# Refining a helical minibinder against ribosomal protein uS9

The target is uS9, a protein of the small subunit of bacterial ribosomes: MADTLHAVGRRKEAVCRVYLKPGSGKWEINGRTIGDYFPRPALVSSIQLPFSSTDNLGKWDVQANIDGGGSTGQAGALRLAIARALVKSDETYRRRLRELGLLTRDARAVERKKPGRPKARKRFQFSKR

The starting binder was a 63-residue minibinder: QSAAELMDYLIEQADKAKSAKEFWKFLEKNIEKFADKSIKTSDFVTFFKEVVKAFKEEFKRRQ

The site combines a largely nonpolar patch (target Pro41, Ala42, Leu49, Leu100 and Leu102) with charged neighbors, including target Arg11, Arg40, Arg79, Arg96 and Glu99. The binder met it mainly through its first and third helices. All structures were modelled and all effects on binding were predicted by scoring those models, so nothing was measured.

## Round 1: Ala3 to Phe, Asp15 to Glu, Glu58 to Gly

These substitutions together ranked worse than the starting design. Binder Ala3 had rested against target Leu100, while Asp15 and Glu58 formed salt bridges with target Arg40. Glycine cannot form such a bridge, which may have mattered, but the variant could not be placed reliably and no single substitution can be blamed.

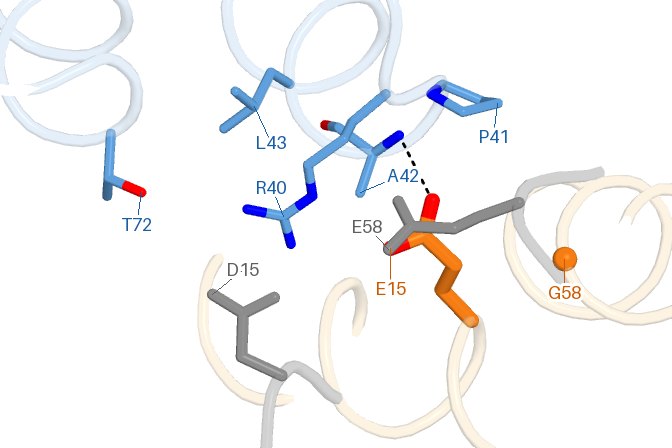
Glu58 to Gly and Asp15 to Glu near target Arg40, Pro41 and Ala42, with old side chains gray, new ones orange and target residues blue. Only one of the repeated predictions is pictured each time, with dashes for its possible hydrogen bonds; the text goes by what most predictions agree on, which may be fewer bonds.

## Round 2: Phe55 to Ile

The predicted effect of this substitution was negative. In the third helix, the ring of Phe55 had lain against target Ala42, which the smaller isoleucine only grazed. Binder Ala54 gained contact with target Pro41 and Ala42, but Glu57 left target Pro41 and Glu58 lost its hydrogen bond to the target Ala42 backbone. The lost contacts apparently outweighed the new ones.

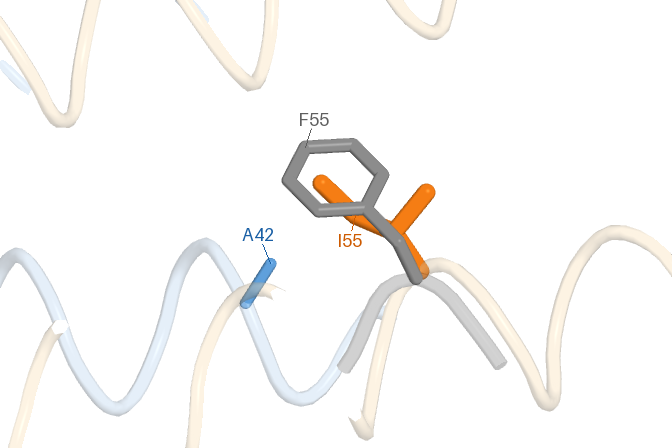
Phe55 to Ile beside target Ala42, with the old binder overlaid on the new pose.

## Round 3: Asp15 to Tyr, Asp43 to Glu, Glu57 to Val

This combination scored far below the starting design. Binder Asp15 had paired with target Arg40, and Glu57 had touched target Pro41. Asp43, in the loop before the third helix, had sat between attraction to target Arg96 and repulsion from target Glu99. No dependable pose emerged, leaving the cause unresolved.

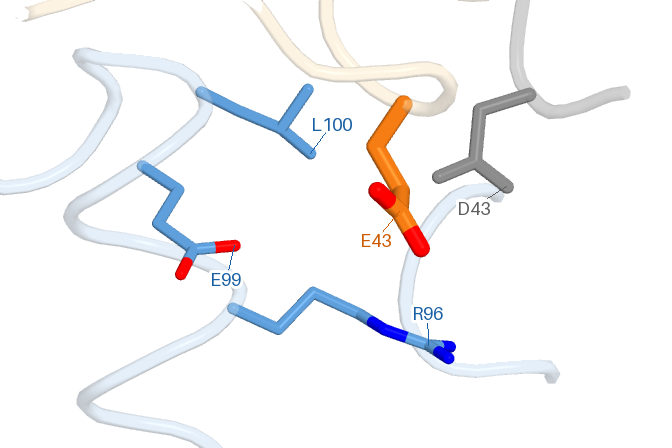
Asp43 to Glu near target Arg96, Glu99 and Leu100.

## Round 4: Ala3 to Pro, Asp15 to Ala, Phe55 to Ile

The variant ranked better and became the running best, carrying all three substitutions forward. Pro3 kept contact with target Leu100 but lost the backbone hydrogen bond, since proline has no amide hydrogen. Ala15 gave up the salt bridge to target Arg40, and Ile55 again only brushed target Ala42. Binder Phe47 now reached target Leu100, and Arg62 no longer sat near the like charge of target Arg40. Because Ile55 had been unfavorable alone, it may simply have ridden along with the others.

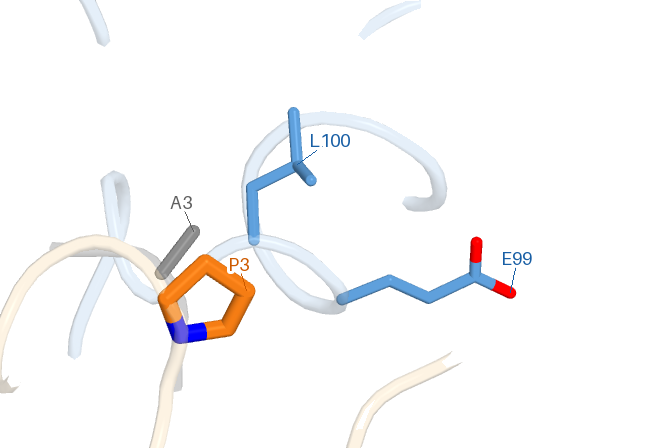
Ala3 to Pro beside target Glu99 and Leu100.

## Round 5: Ala15 to Gly

Glycine scored level with the running best, so alanine stayed. Both residues made only marginal contact with target Arg40, suggesting that the methyl group at this first-helix position added little to the interface.

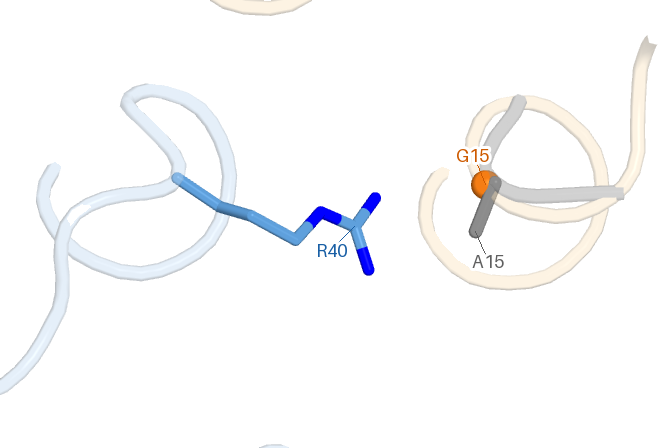
Ala15 to Gly beside target Arg40.

## Round 6: Ala15 to Asp

Restoring aspartate was computed to be unfavorable. The salt bridge with target Arg40 returned, but binder Ile11 lost a backbone hydrogen bond to that same arginine. An exposed ion pair competes with water and can be worth less than the interaction it displaces. That trade may explain why small, neutral residues did better here.

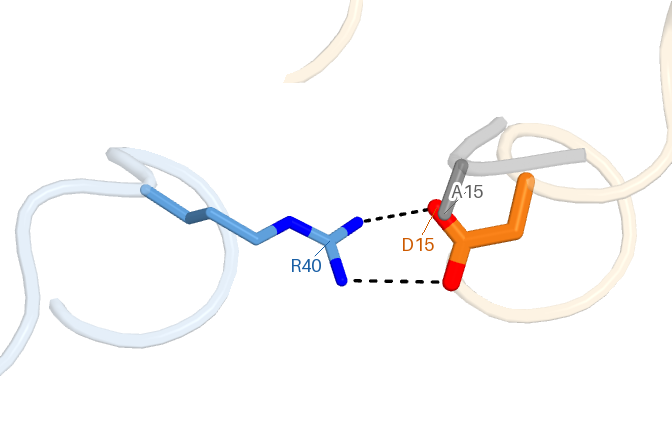
Ala15 to Asp beside target Arg40.

## Round 7: Ser2 to Thr, Ala4 to Gln, Arg61 to Tyr

By the score, this variant was far inferior to the running best. Binder Ser2 had been peripheral, whereas Ala4 had nestled against target Gly101 and Leu102, its backbone hydrogen-bonded to that of target Leu100. Arg61 had touched target Pro41 and hydrogen-bonded to the target Pro39 backbone. Either end of the interface could have been disturbed, but the new pose was too uncertain to tell.

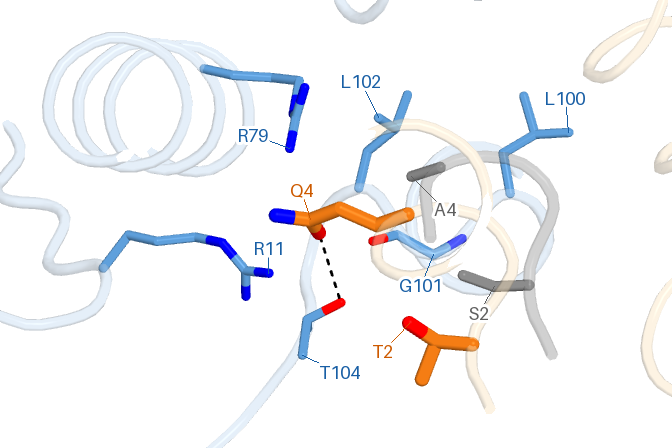
Ala4 to Gln and Ser2 to Thr near target Leu100, Gly101 and Leu102.

## Round 8: Asp43 to Gly

This substitution scored above the running best and was kept. By this stage, binder Asp43 had no steady salt bridge with target Arg96 but remained near the negative charge of target Glu99. Glycine removed that repulsion and may have let the loop adjust. Binder Ser42 gained a backbone hydrogen bond to target Arg96 and Phe47 reached target Ser52, although Met7 lost contact with target Leu49.

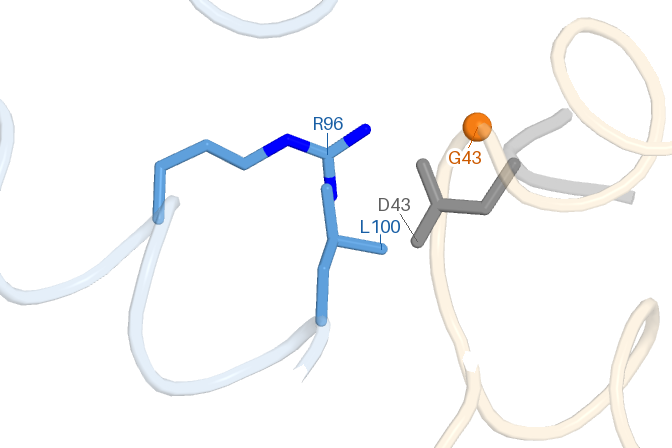
Asp43 to Gly near target Arg96 and Leu100.

## Round 9: Phe47 to Met

Methionine was computed to be favorable and entered the running best. In the third helix, Phe47 had touched target Leu49, Ser52, Ser53 and Leu100. Met47 left the serines and settled among target Leu49, Leu100 and Leu102, where a flexible, nonpolar chain probably fitted better than a rigid ring. Binder Val51 also gained contact with target Leu49 and Asp8 a salt bridge with target Arg11, while Ser42 lost its new hydrogen bond.

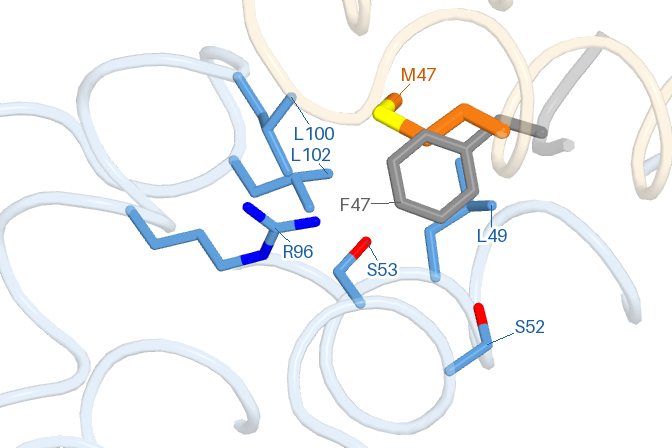
Phe47 to Met among target Leu49, Ser52, Ser53, Leu100 and Leu102.

## Round 10: Ala4 to Gln

On its own, glutamine ranked far worse than the running best. Alanine had sat close against the target loop at Gly101 and Leu102, and the variant had no trustworthy pose. A longer side chain probably lacks room where the two backbones approach so closely. This substitution could therefore have been enough to account for round 7.

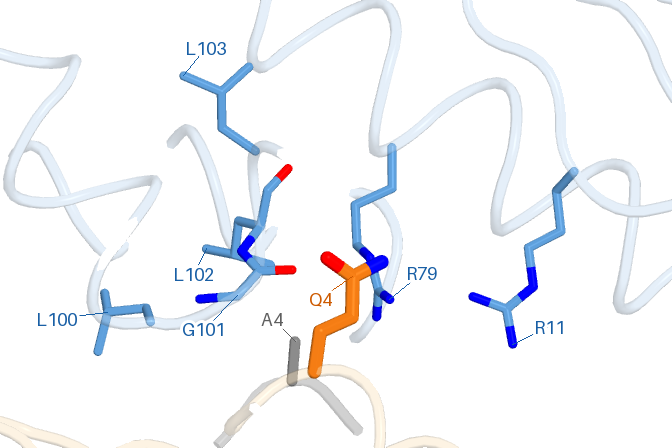
Ala4 to Gln near target Leu100, Gly101 and Leu102, with the variant overlaid on the earlier design's pose.

## Round 11: Gly43 to Leu, Ala54 to Pro, Glu58 to Asp

The predicted effect of this set was strongly negative. Leu43 met target Leu100, Pro54 touched target Pro41, Ala42 and Ser45, and Asp58 kept the salt bridge to target Arg40 while losing target Pro41. However, binder Met47 lost its hold on the target leucines. Proline can kink a helix and may have displaced it, although the three substitutions cannot be separated.

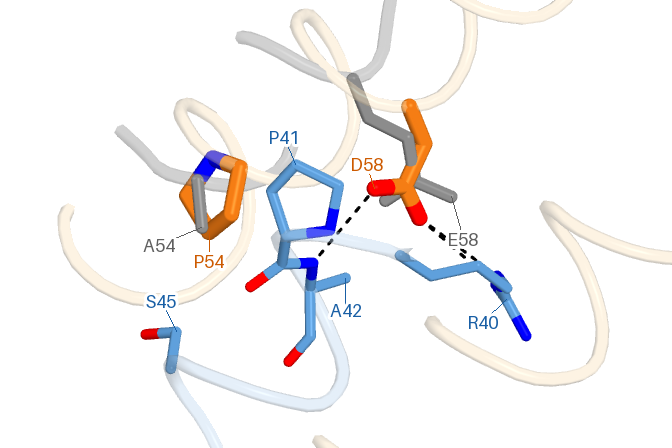
Glu58 to Asp and Ala54 to Pro near target Arg40, Pro41, Ala42 and Ser45.

## Round 12: Ile55 to Thr

Threonine was inferior to isoleucine by the score. Both barely reached target Ala42, and binder Glu58 even gained contact there, so the contacts do not explain the result. Together with round 2, it hints that position 55 benefits from nonpolar bulk.

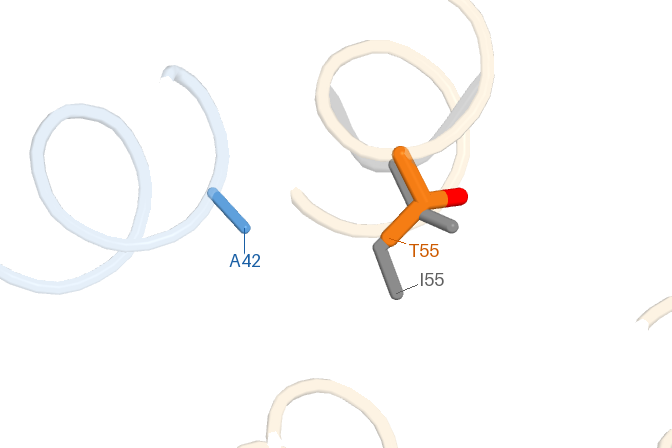
Ile55 to Thr beside target Ala42.

## Round 13: Met47 to Glu, Glu50 to Lys, Val51 to Ala

These third-helix substitutions scored far below the running best. Glu47 hydrogen-bonded to target Ser52 and still touched target Leu49, but lost target Leu100 and Leu102. Lys50 remained peripheral, and Ala51 touched target Ala42 where valine had touched target Leu49. Binder Glu57 and Glu58 also left target Pro41. A charge beside the leucines and a smaller residue at 51 are both plausible causes.

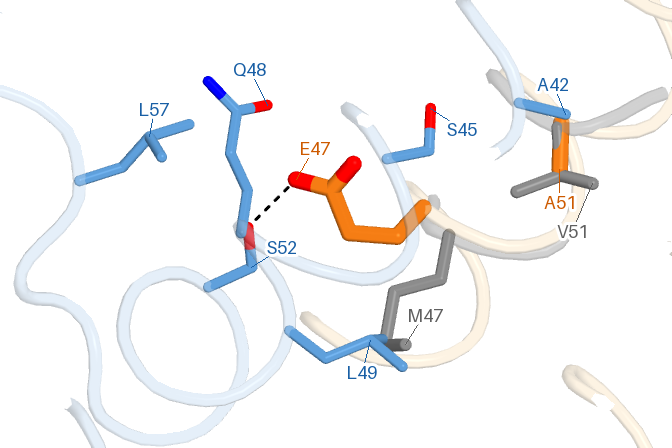
Met47 to Glu and Val51 to Ala near target Ala42, Leu49 and Ser52, with the old binder overlaid on the new pose.

## Round 14: Ala4 to Phe

Phenylalanine was computed to be highly unfavorable. It still touched target Gly101 and Leu102, but the backbone hydrogen bond to target Leu100 disappeared. Despite new contacts elsewhere, binder Pro3, Val51 and Glu57 lost target Leu100, Leu49 and Pro41, respectively. With both a polar and an aromatic replacement faring badly, size is the likely problem at position 4.

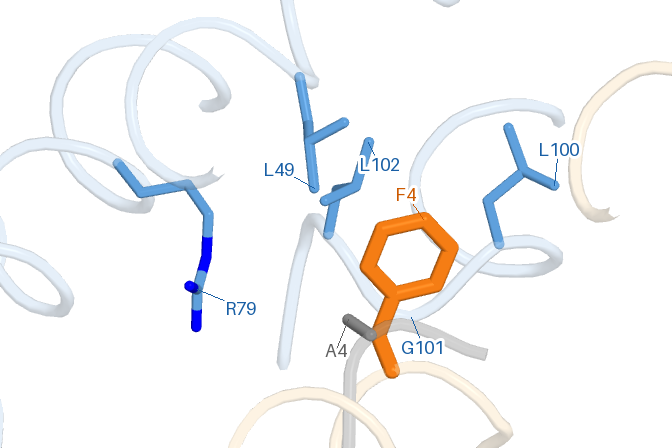
Ala4 to Phe near target Leu100, Gly101 and Leu102.

## Round 15: Pro3 to Tyr, Ser42 to Trp, Met47 to Val

This variant ranked far worse than the running best. Tyr3 kept proline's contact with target Leu100, and Trp42 found no lasting partner where serine had skimmed target Arg96. Val47 retained target Leu49 but lost target Leu100 and Leu102. Valine's shorter reach is a plausible cause, though it was not tested alone.

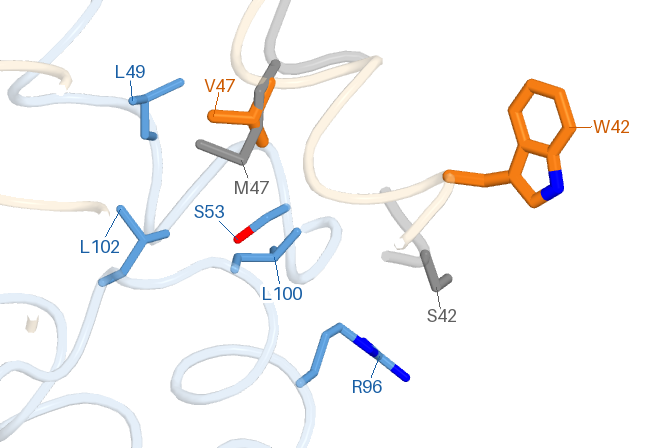
Met47 to Val and Ser42 to Trp near target Leu49, Arg96, Leu100 and Leu102.

## Round 16: Tyr9 to Glu, Thr41 to Val, Ala54 to Gly

The predicted effect was positive, and all three substitutions were retained. Binder position 9 had no persistent target contact before or after. Thr41 had rested against target Glu99 and Ala54 against target Pro41, while their replacements touched the target only lightly. The contacts offer no clear explanation, and no single substitution can take the credit.

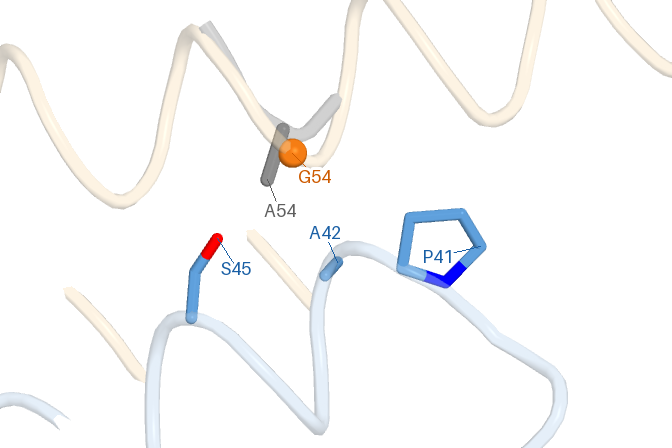
Ala54 to Gly near target Pro41, Ala42 and Ser45.

## The resulting design

The round 16 variant was the best overall, ranking far better than the start with a confidently predicted interface. It carried Pro3, Glu9, Ala15, Val41, Gly43, Met47, Ile55 and Gly54 as its substitutions.

Its sequence was: QSPAELMDELIEQAAKAKSAKEFWKFLEKNIEKFADKSIKVSGFVTMFKEVVKGIKEEFKRRQ

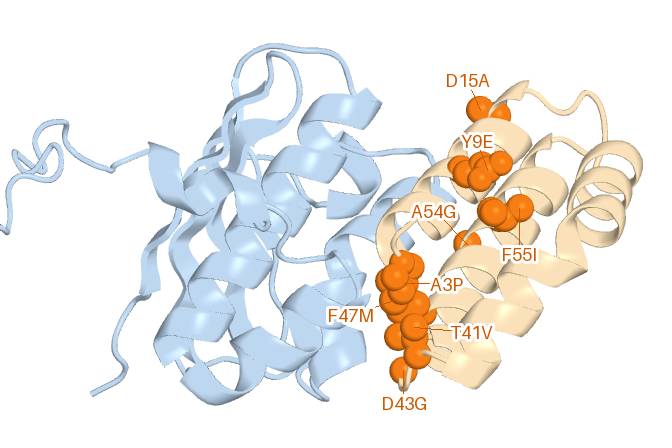
The final complex, with the target pale blue, the binder pale orange and side chains that differ from the start as orange spheres.

## What this target wants from a binder

The predictions favor a small residue at binder position 4, where alanine allowed a backbone hydrogen bond to target Leu100. They also favor a long, flexible, nonpolar side chain at 47, where methionine spanned target Leu49, Leu100 and Leu102. Binder Pro3, Met7 and Val51 supported this leucine patch, and Asp8 paired with target Arg79.

At the other end, binder Ile11, Glu57, Glu58 and Arg61 held the target stretch from Pro39 to Ala42, with Glu58 supplying the salt bridge to target Arg40. None of these was varied alone, so the case for keeping them rests on their modelled contacts.

Small, neutral residues were favored at binder positions 15 and 43. The predictions argue against bulk at 4, aspartate at 15 or 43, and a smaller or more polar residue at 55. With less certainty, they also discourage proline at 54 and short or charged side chains at 47.